An isoleucine on a strand near the C terminus of the target, the hydrogenase maturation factor HypA from Eubacteriales, offered both its backbone and its hydrophobic side chain to a designed nanobody. All structures and outcomes described here were predicted by computation, and none was measured.

Target sequence: MHEMGIVLNMIETVEQIAAENHAEKIGSLVLQIGELSTAIPVYMKECFDMAKEQTILEDAELIIEIIPGNGVCQDCGKVYNIVKSNAKCPRCGSRIWECISGRELLIKEIGVYEA

Starting nanobody: DVQLVESGGGLVQAGGSLRVSCAASGRTSSINSMGWFRQAPGKEREFVAAIILGSGSTYYADSVKGRFTISRDSAKNTVYLQMNSLKPEDTAVYYCAAITATIDPDKGQLLLRLYWGQGTQVTVSS

Structure prediction before any mutation:
Amino acid sequence: MHEMGIVLNMIETVEQIAAENHAEKIGSLVLQIGELSTAIPVYMKECFDMAKEQTILEDAELIIEIIPGNGVCQDCGKVYNIVKSNAKCPRCGSRIWECISGRELLIKEIGVYEA
Amino acid sequence: DVQLVESGGGLVQAGGSLRVSCAASGRTSSINSMGWFRQAPGKEREFVAAIILGSGSTYYADSVKGRFTISRDSAKNTVYLQMNSLKPEDTAVYYCAAITATIDPDKGQLLLRLYWGQGTQVTVSS
């Protein structure tokens, strides 16, 4: 599953950051996922719950924040949400756009349970 | 909040050197550490190097150890990554990261907040 590879990489990153900050146990992890990304939040949660065992994250809650998928119309310059508009510019009807947000897959925040 | 701007990326031949920099602005006094990650096309973002601003301690990924050096200026608002002996597999977008450390007033727990830069492209030709 595509999401398992992403989750394993994310856990390695969290463990590196935790070591640098002398954190021994993580209680929460906030992940930002853009709504134009290929990562599916439900699958990310399922993969995380499986992969976190026997790691610093085994008792951690994963919190997913969805980032809106916005694009700029290449014909008229209007910024609009690609998902809500079904990729059609609400001003001019163009289907030609460039992504400006919504492809994120980023660790935003790590809550340390105890040192 | 913290804003991060990377610069210094470019095209370089294998075996060459390049220095990238990251300037932090905003609430920089709360920054506990700064570092670099990289992401090659079709791959996940991976750790490269970090520096703890208080102690000066540095950390490196095994793949870059001995070739890359992270440093900061005395004002601690800018960090640098000196990349020597560059290889084609070092080709990636290099992202600056900053980590702030605060105590969550509601939970009393340590909270690490991550801030990311926009990235700067480094391309190493063979």

Numbering is sequential along each chain and follows no antibody scheme. That isoleucine, target I110, lay in a strand paired backbone to backbone with binder CDR3 residues L110, L112 and L114. The nanobody's framework, CDR1 and CDR2 met a target helix along I6 to N21. Every swap was made in the binder, on the best design so far, called the reference.

## Round 1

Predicted binding by the L111M+L112Y variant trailed that of the reference. M111 kept the contact with target E109 and added G111, while Y112 retained the backbone hydrogen bond to target I110 but stopped packing against it. Losing that hydrophobic contact may have outweighed the gain.

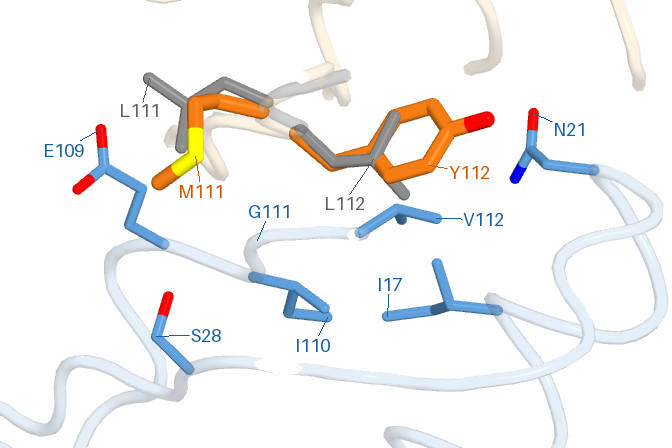
L111M+L112Y near target E109, I110 and G111, with old side chains gray, new ones orange and target residues blue. Each close-up shows one of several predicted models, with close polar atoms joined by dashes; the text follows the consensus of the predictions, so the two can differ.

## Round 2

In the I99N+L114S variant, modelled recognition of HypA was far poorer than in the reference. Binder I99 had rested on target I17, and binder L114 on target I107, K108 and I110. The variant could not be placed reliably, plausibly because small polar side chains cover this largely hydrophobic patch poorly.

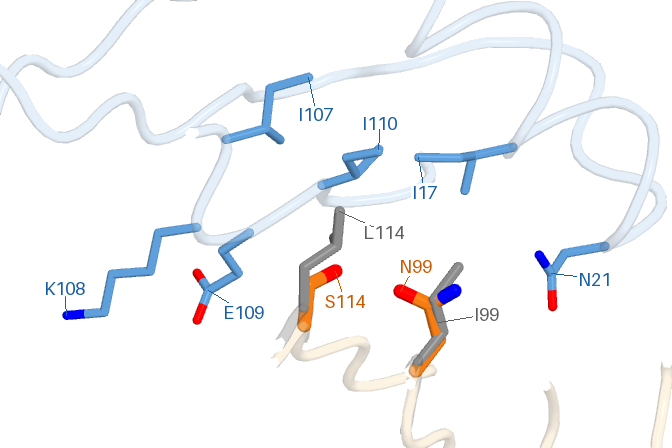
I99N+L114S laid onto the earlier pose, beside target I17, I107 and I110.

## Round 3

The R113K+L114E mutant looked like a large step backward in the prediction, and no dependable pose emerged. Lysine preserved the charge of R113, which had lain against target K108 and E109. A carboxylate among the target's isoleucines at binder position 114 was therefore the likelier problem.

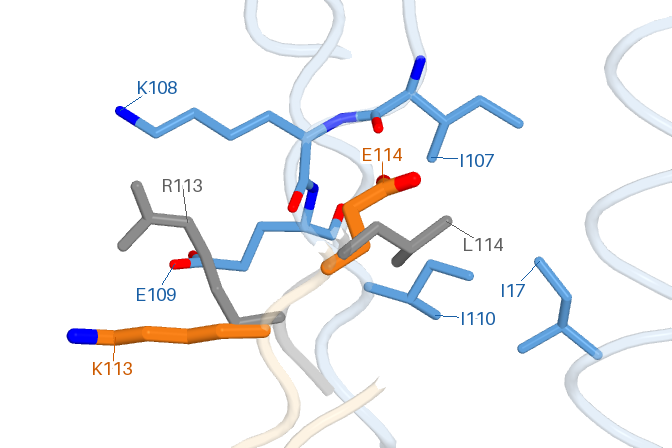
R113K+L114E laid onto the earlier pose, beside target I107 to I110.

## Round 4

Once Y59N+L111H was in the sequence, expected affinity was far lower. Y59 in CDR2 had leaned on target E20, and L111 in CDR3 on target E109. Both swaps reduced nonpolar surface, but the variant's placement was too uncertain to show which mattered.

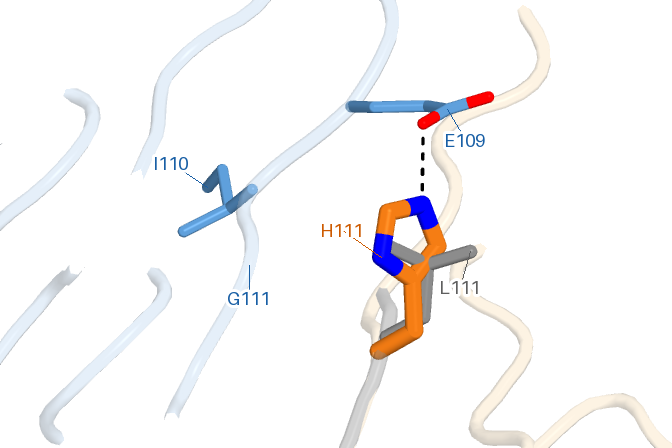
L111H beside target E109, I110 and G111.

## Round 5

Versus the reference, the I52Y+T102S variant was predicted to be much the weaker binder. Y52 in CDR2 kept isoleucine's contact with target E20 and added hydrogen bonds to the backbone of E20 and N21. Binder position 102 had no steady contact before or after. These contacts did not explain the loss.

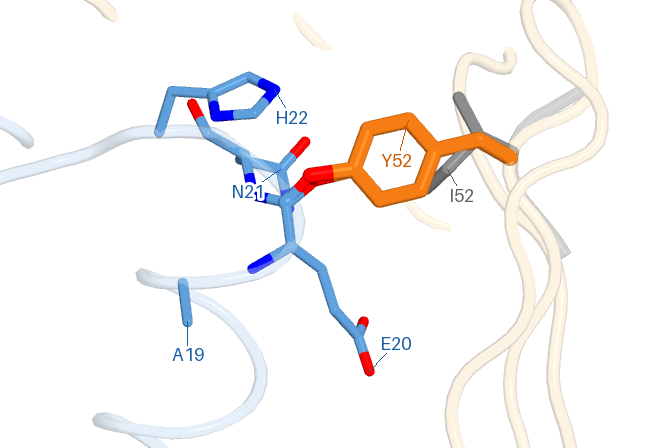
I52Y beside target E20 and N21.

## Round 6

Predicted binding by the Q109L+L110Y variant surpassed that of the reference, and both swaps were carried forward. In CDR3, Q109 had only grazed target V112 and Y113, whereas L109 settled against G111 and Y113. Y110 preserved the backbone bond and packing with target V112. Leucine against an aromatic ring was a plausible source of the gain, although neither swap was tested alone.

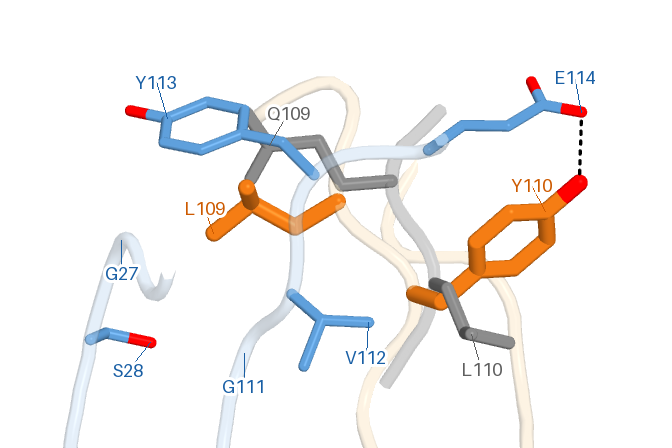
Q109L+L110Y beside target G111, V112 and Y113.

## Round 7

In the Y59H+R113W+L114Y variant, computed recognition was far poorer, with no trustworthy pose. The swaps removed the arginine that now formed a salt bridge with target E109, shrank the ring against target E20, and introduced a bulky phenol where leucine had met target I107 and I110. Any of these could have contributed.

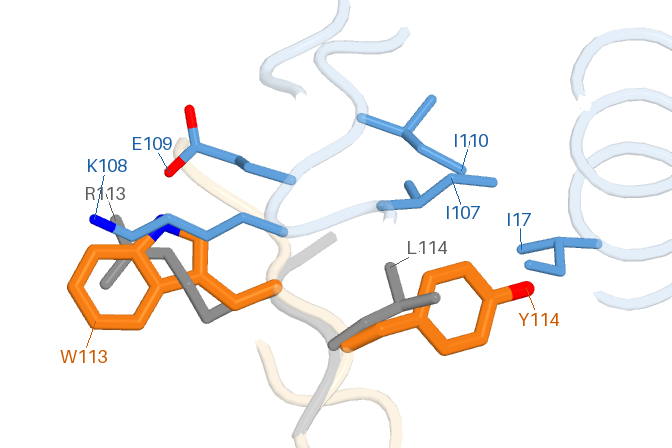
R113W+L114Y laid onto the earlier pose, beside target I107 to I110.

## Round 8

The Y110V+R113T mutant looked like an improvement in the prediction and became the reference. V110 kept the backbone bond to target V112 while its packing shifted to E114. T113 gave up the salt bridge and only brushed target K108 and E109, suggesting that the ion pair was dispensable.

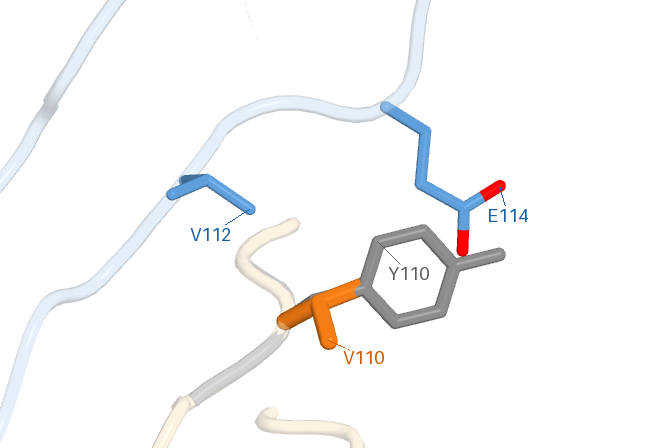
Y110V beside target V112 and E114.

## Round 9

Once N32M+T113R was in the sequence, expected affinity was lower. In CDR1, methionine lost the hydrogen bond that N32 had made to target N21. R113 regained the salt bridge with target E109 and lay against K108, but this did not yield a net benefit.

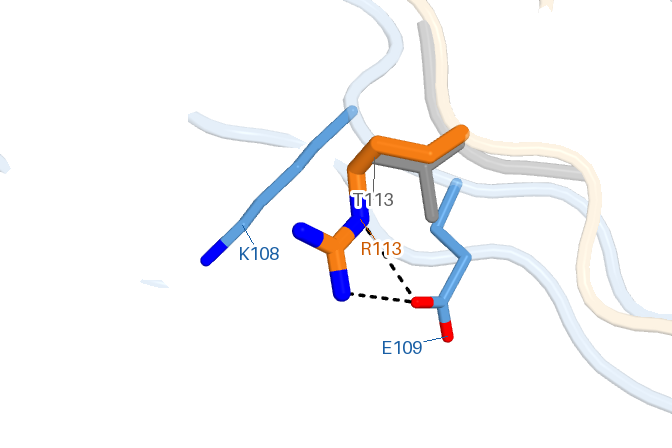
T113R beside target K108 and E109.

## Round 10

Versus the reference, the I52Y+T113R variant was predicted to be the weaker binder. Where I52 had scarcely reached target E20, Y52 packed against it and hydrogen-bonded to E20 and N21. Unlike the small threonine, R113 pressed close to the positive target K108, so repulsion may have offset the new bonds.

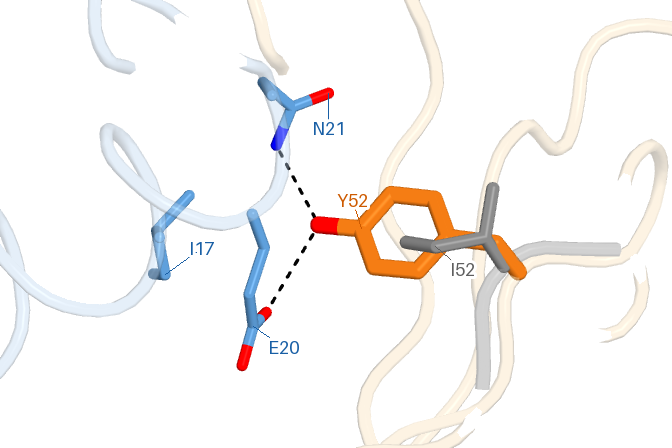
I52Y beside target I17, E20 and N21.

## Round 11

Predicted binding by the Y59H+L109F variant fell far behind that of the reference. H59 still met target E20, and F109 exchanged target V112 for G27 while keeping G111 and Y113. Binder L112 and L114 lost packing with target I110 and K108, respectively, hinting that the paired strands had been disturbed.

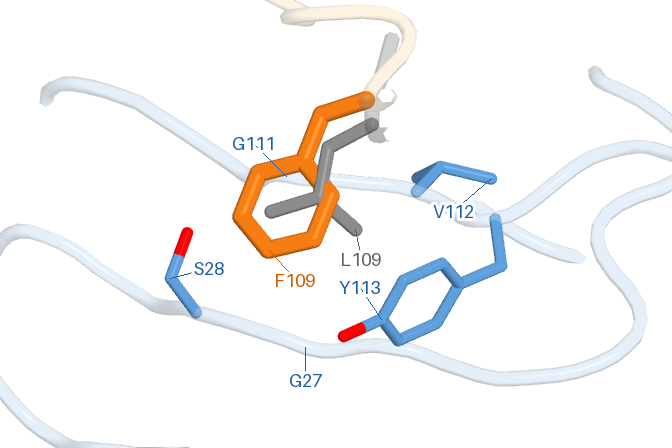
L109F beside target G27, G111 and Y113.

## Round 12

In the N32H+L114F variant, modelled recognition was far poorer. H32 preserved the hydrogen bond to target N21, and F114 kept leucine's contacts while also reaching target I17. Binder L112, however, came away from target V112. The ring may have crowded the site, but the contacts did not account for so large a loss.

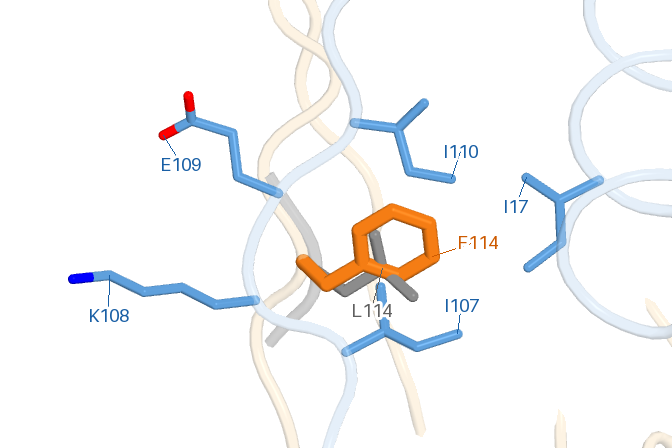
L114F beside target I17, I107 and I110.

## Round 13

The Y59L+I99L mutant looked like a large step backward in the prediction. The new leucines still met target E20 and I17, respectively, and binder V110 gained packing with target V112. Binder L114 traded its packing on target K108 and I110 for I17, suggesting that its fit was sensitive to changes elsewhere.

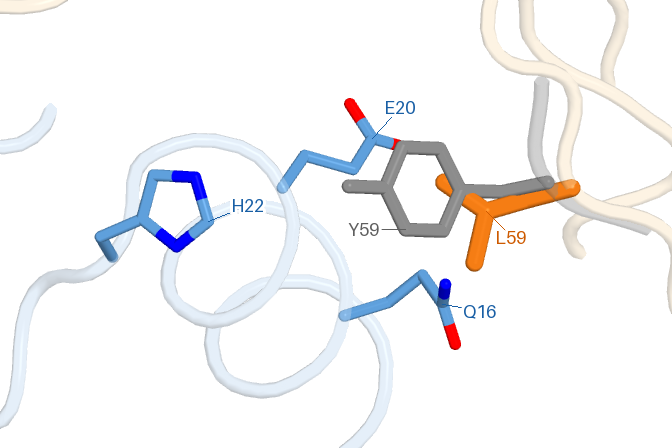
Y59L beside target Q16, E20 and H22.

## Round 14

Once V110M+L112N was in the sequence, expected affinity was far lower, and the complex could not be modelled with confidence. Both positions had supplied backbone bonds to the target strand. L112 had also covered target N21, I110 and V112, a mostly nonpolar surface probably ill suited to asparagine.

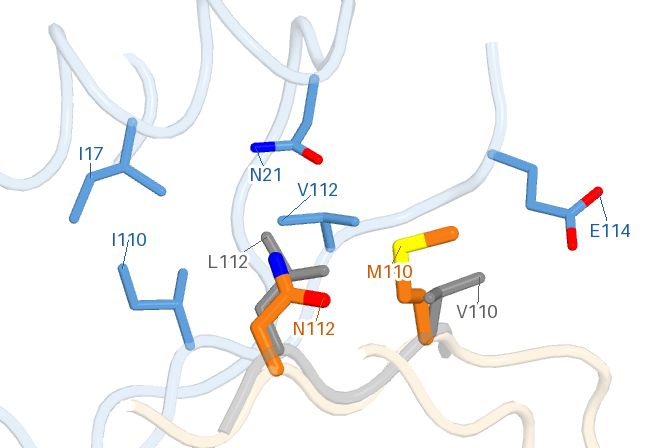
V110M+L112N laid onto the earlier pose, beside target N21, I110 and V112.

## Round 15

Versus the reference, the L109V+L112R+L114Q variant was predicted to be a far weaker binder, and it had no reliable pose. The leucines had lined the target strand from I107 to Y113. Shortening one and making the others charged or polar probably dismantled that hydrophobic face.

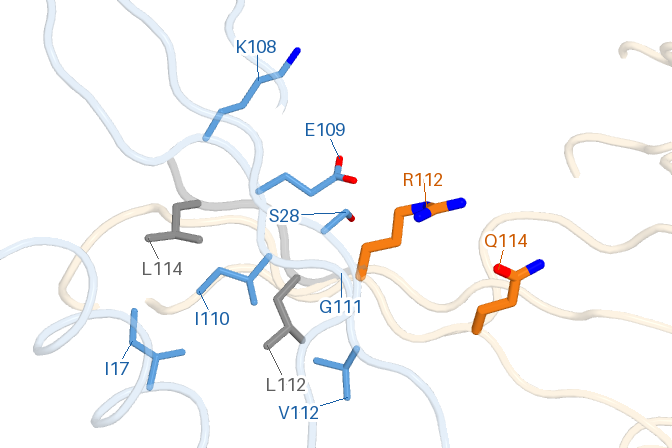
L112R+L114Q beside target I17, K108, I110 and V112.

## Round 16

Predicted binding by the N32M+I52Y+V110K variant surpassed that of the reference, and all three swaps were kept. M32 gave up the hydrogen bond to target N21, but Y52, reaching further than isoleucine, bonded to and packed against both E20 and N21. K110 held the backbone bond to target V112 and lay along V112 and the acidic E114.

N32M and I52Y had each appeared in losing variants. Tyrosine may have taken over asparagine's role here, or lysine may have supplied the gain; the round did not separate these possibilities.

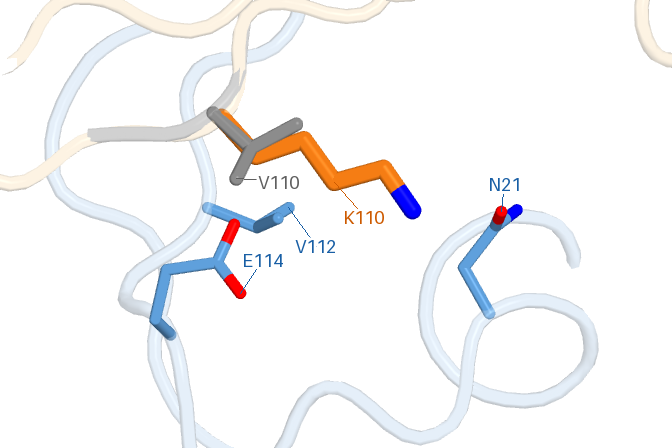
V110K beside target N21, V112 and E114.

## Round 17

In the A50Q+Y59H+L111Y variant, computed recognition was far poorer. In CDR2, position 50 remained marginal to target E20, and H59 still lay against it. Y111 added target G111 to its E109 contact, while binder L109 lost G111 and binder Y52 lost packing with target N21. The larger ring may have displaced its neighbour, though Y59H was also common to earlier large losses.

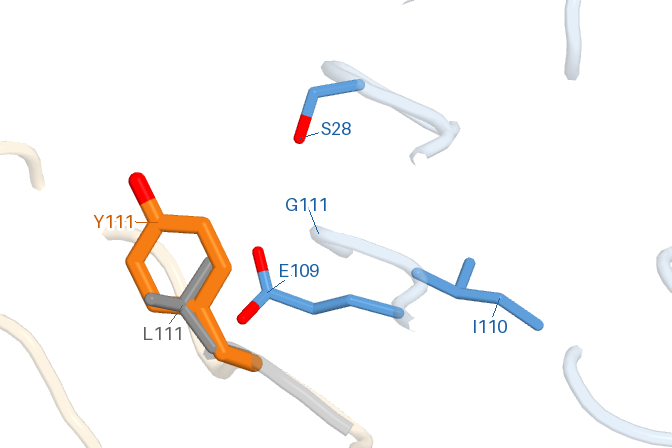
L111Y beside target S28, E109 and G111.

## Round 18

The T113S+L114I mutant looked like a step backward in the prediction. Serine, like threonine, only skimmed target K108 and E109. I114 kept the backbone bond to target K108 and contact with I107 and I110, but no longer packed against K108, perhaps because it branches closer to the backbone. A new salt bridge from binder K110 to target E114 did not compensate.

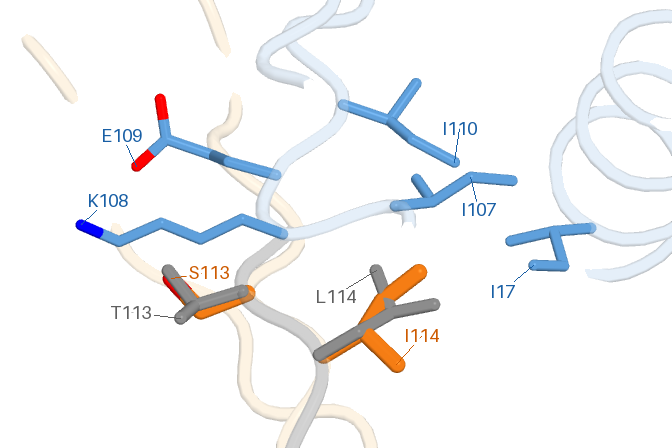
T113S+L114I beside target I107 to I110.

## The final design

The best design came from round 16 and carried N32M+I52Y+Q109L+L110K+R113T relative to the start. It was predicted to bind far better than the starting nanobody, with a confidently modelled interface.

Final nanobody: DVQLVESGGGLVQAGGSLRVSCAASGRTSSIMSMGWFRQAPGKEREFVAAIYLGSGSTYYADSVKGRFTISRDSAKNTVYLQMNSLKPEDTAVYYCAAITATIDPDKGLKLLTLYWGQGTQVTVSS

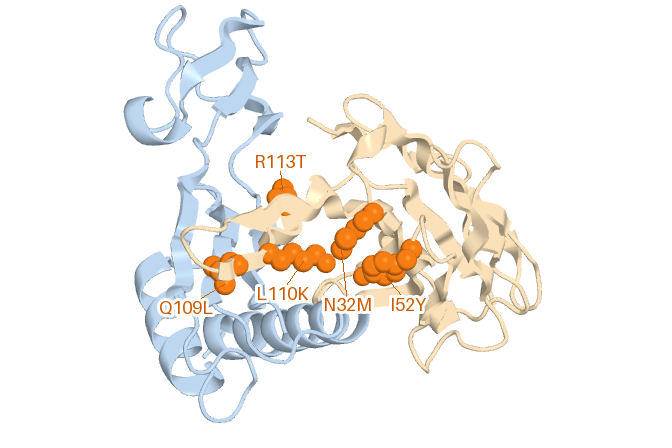
The final complex, with the target pale blue, the binder pale orange and side chains that differ from the start as orange spheres.

The predictions favored a CDR3 whose positions 110, 112 and 114 paired through their backbones with target V112, I110 and K108. They favored leucine at binder 109, 111, 112 and 114, supported by I99 against target I17 and W116 against target L106 and I107. Binder 110 accepted varied side chains, with lysine near target E114 in the best design, and threonine served at binder 113 without a salt bridge.

Along the target helix, the favored arrangement placed binder Y59 against E20 and binder Y52, in company with M32 and K110, against E20 and N21. Framework F37, E44, R45 and F47 also met the helix but were never varied. Although swaps were always tested in combination, the predictions argued against replacing binder Y59, putting rings at 109, 111, 112 or 114, or placing polar or charged side chains at 112 or 114. Every variant that replaced L114 fared worse, even with isoleucine.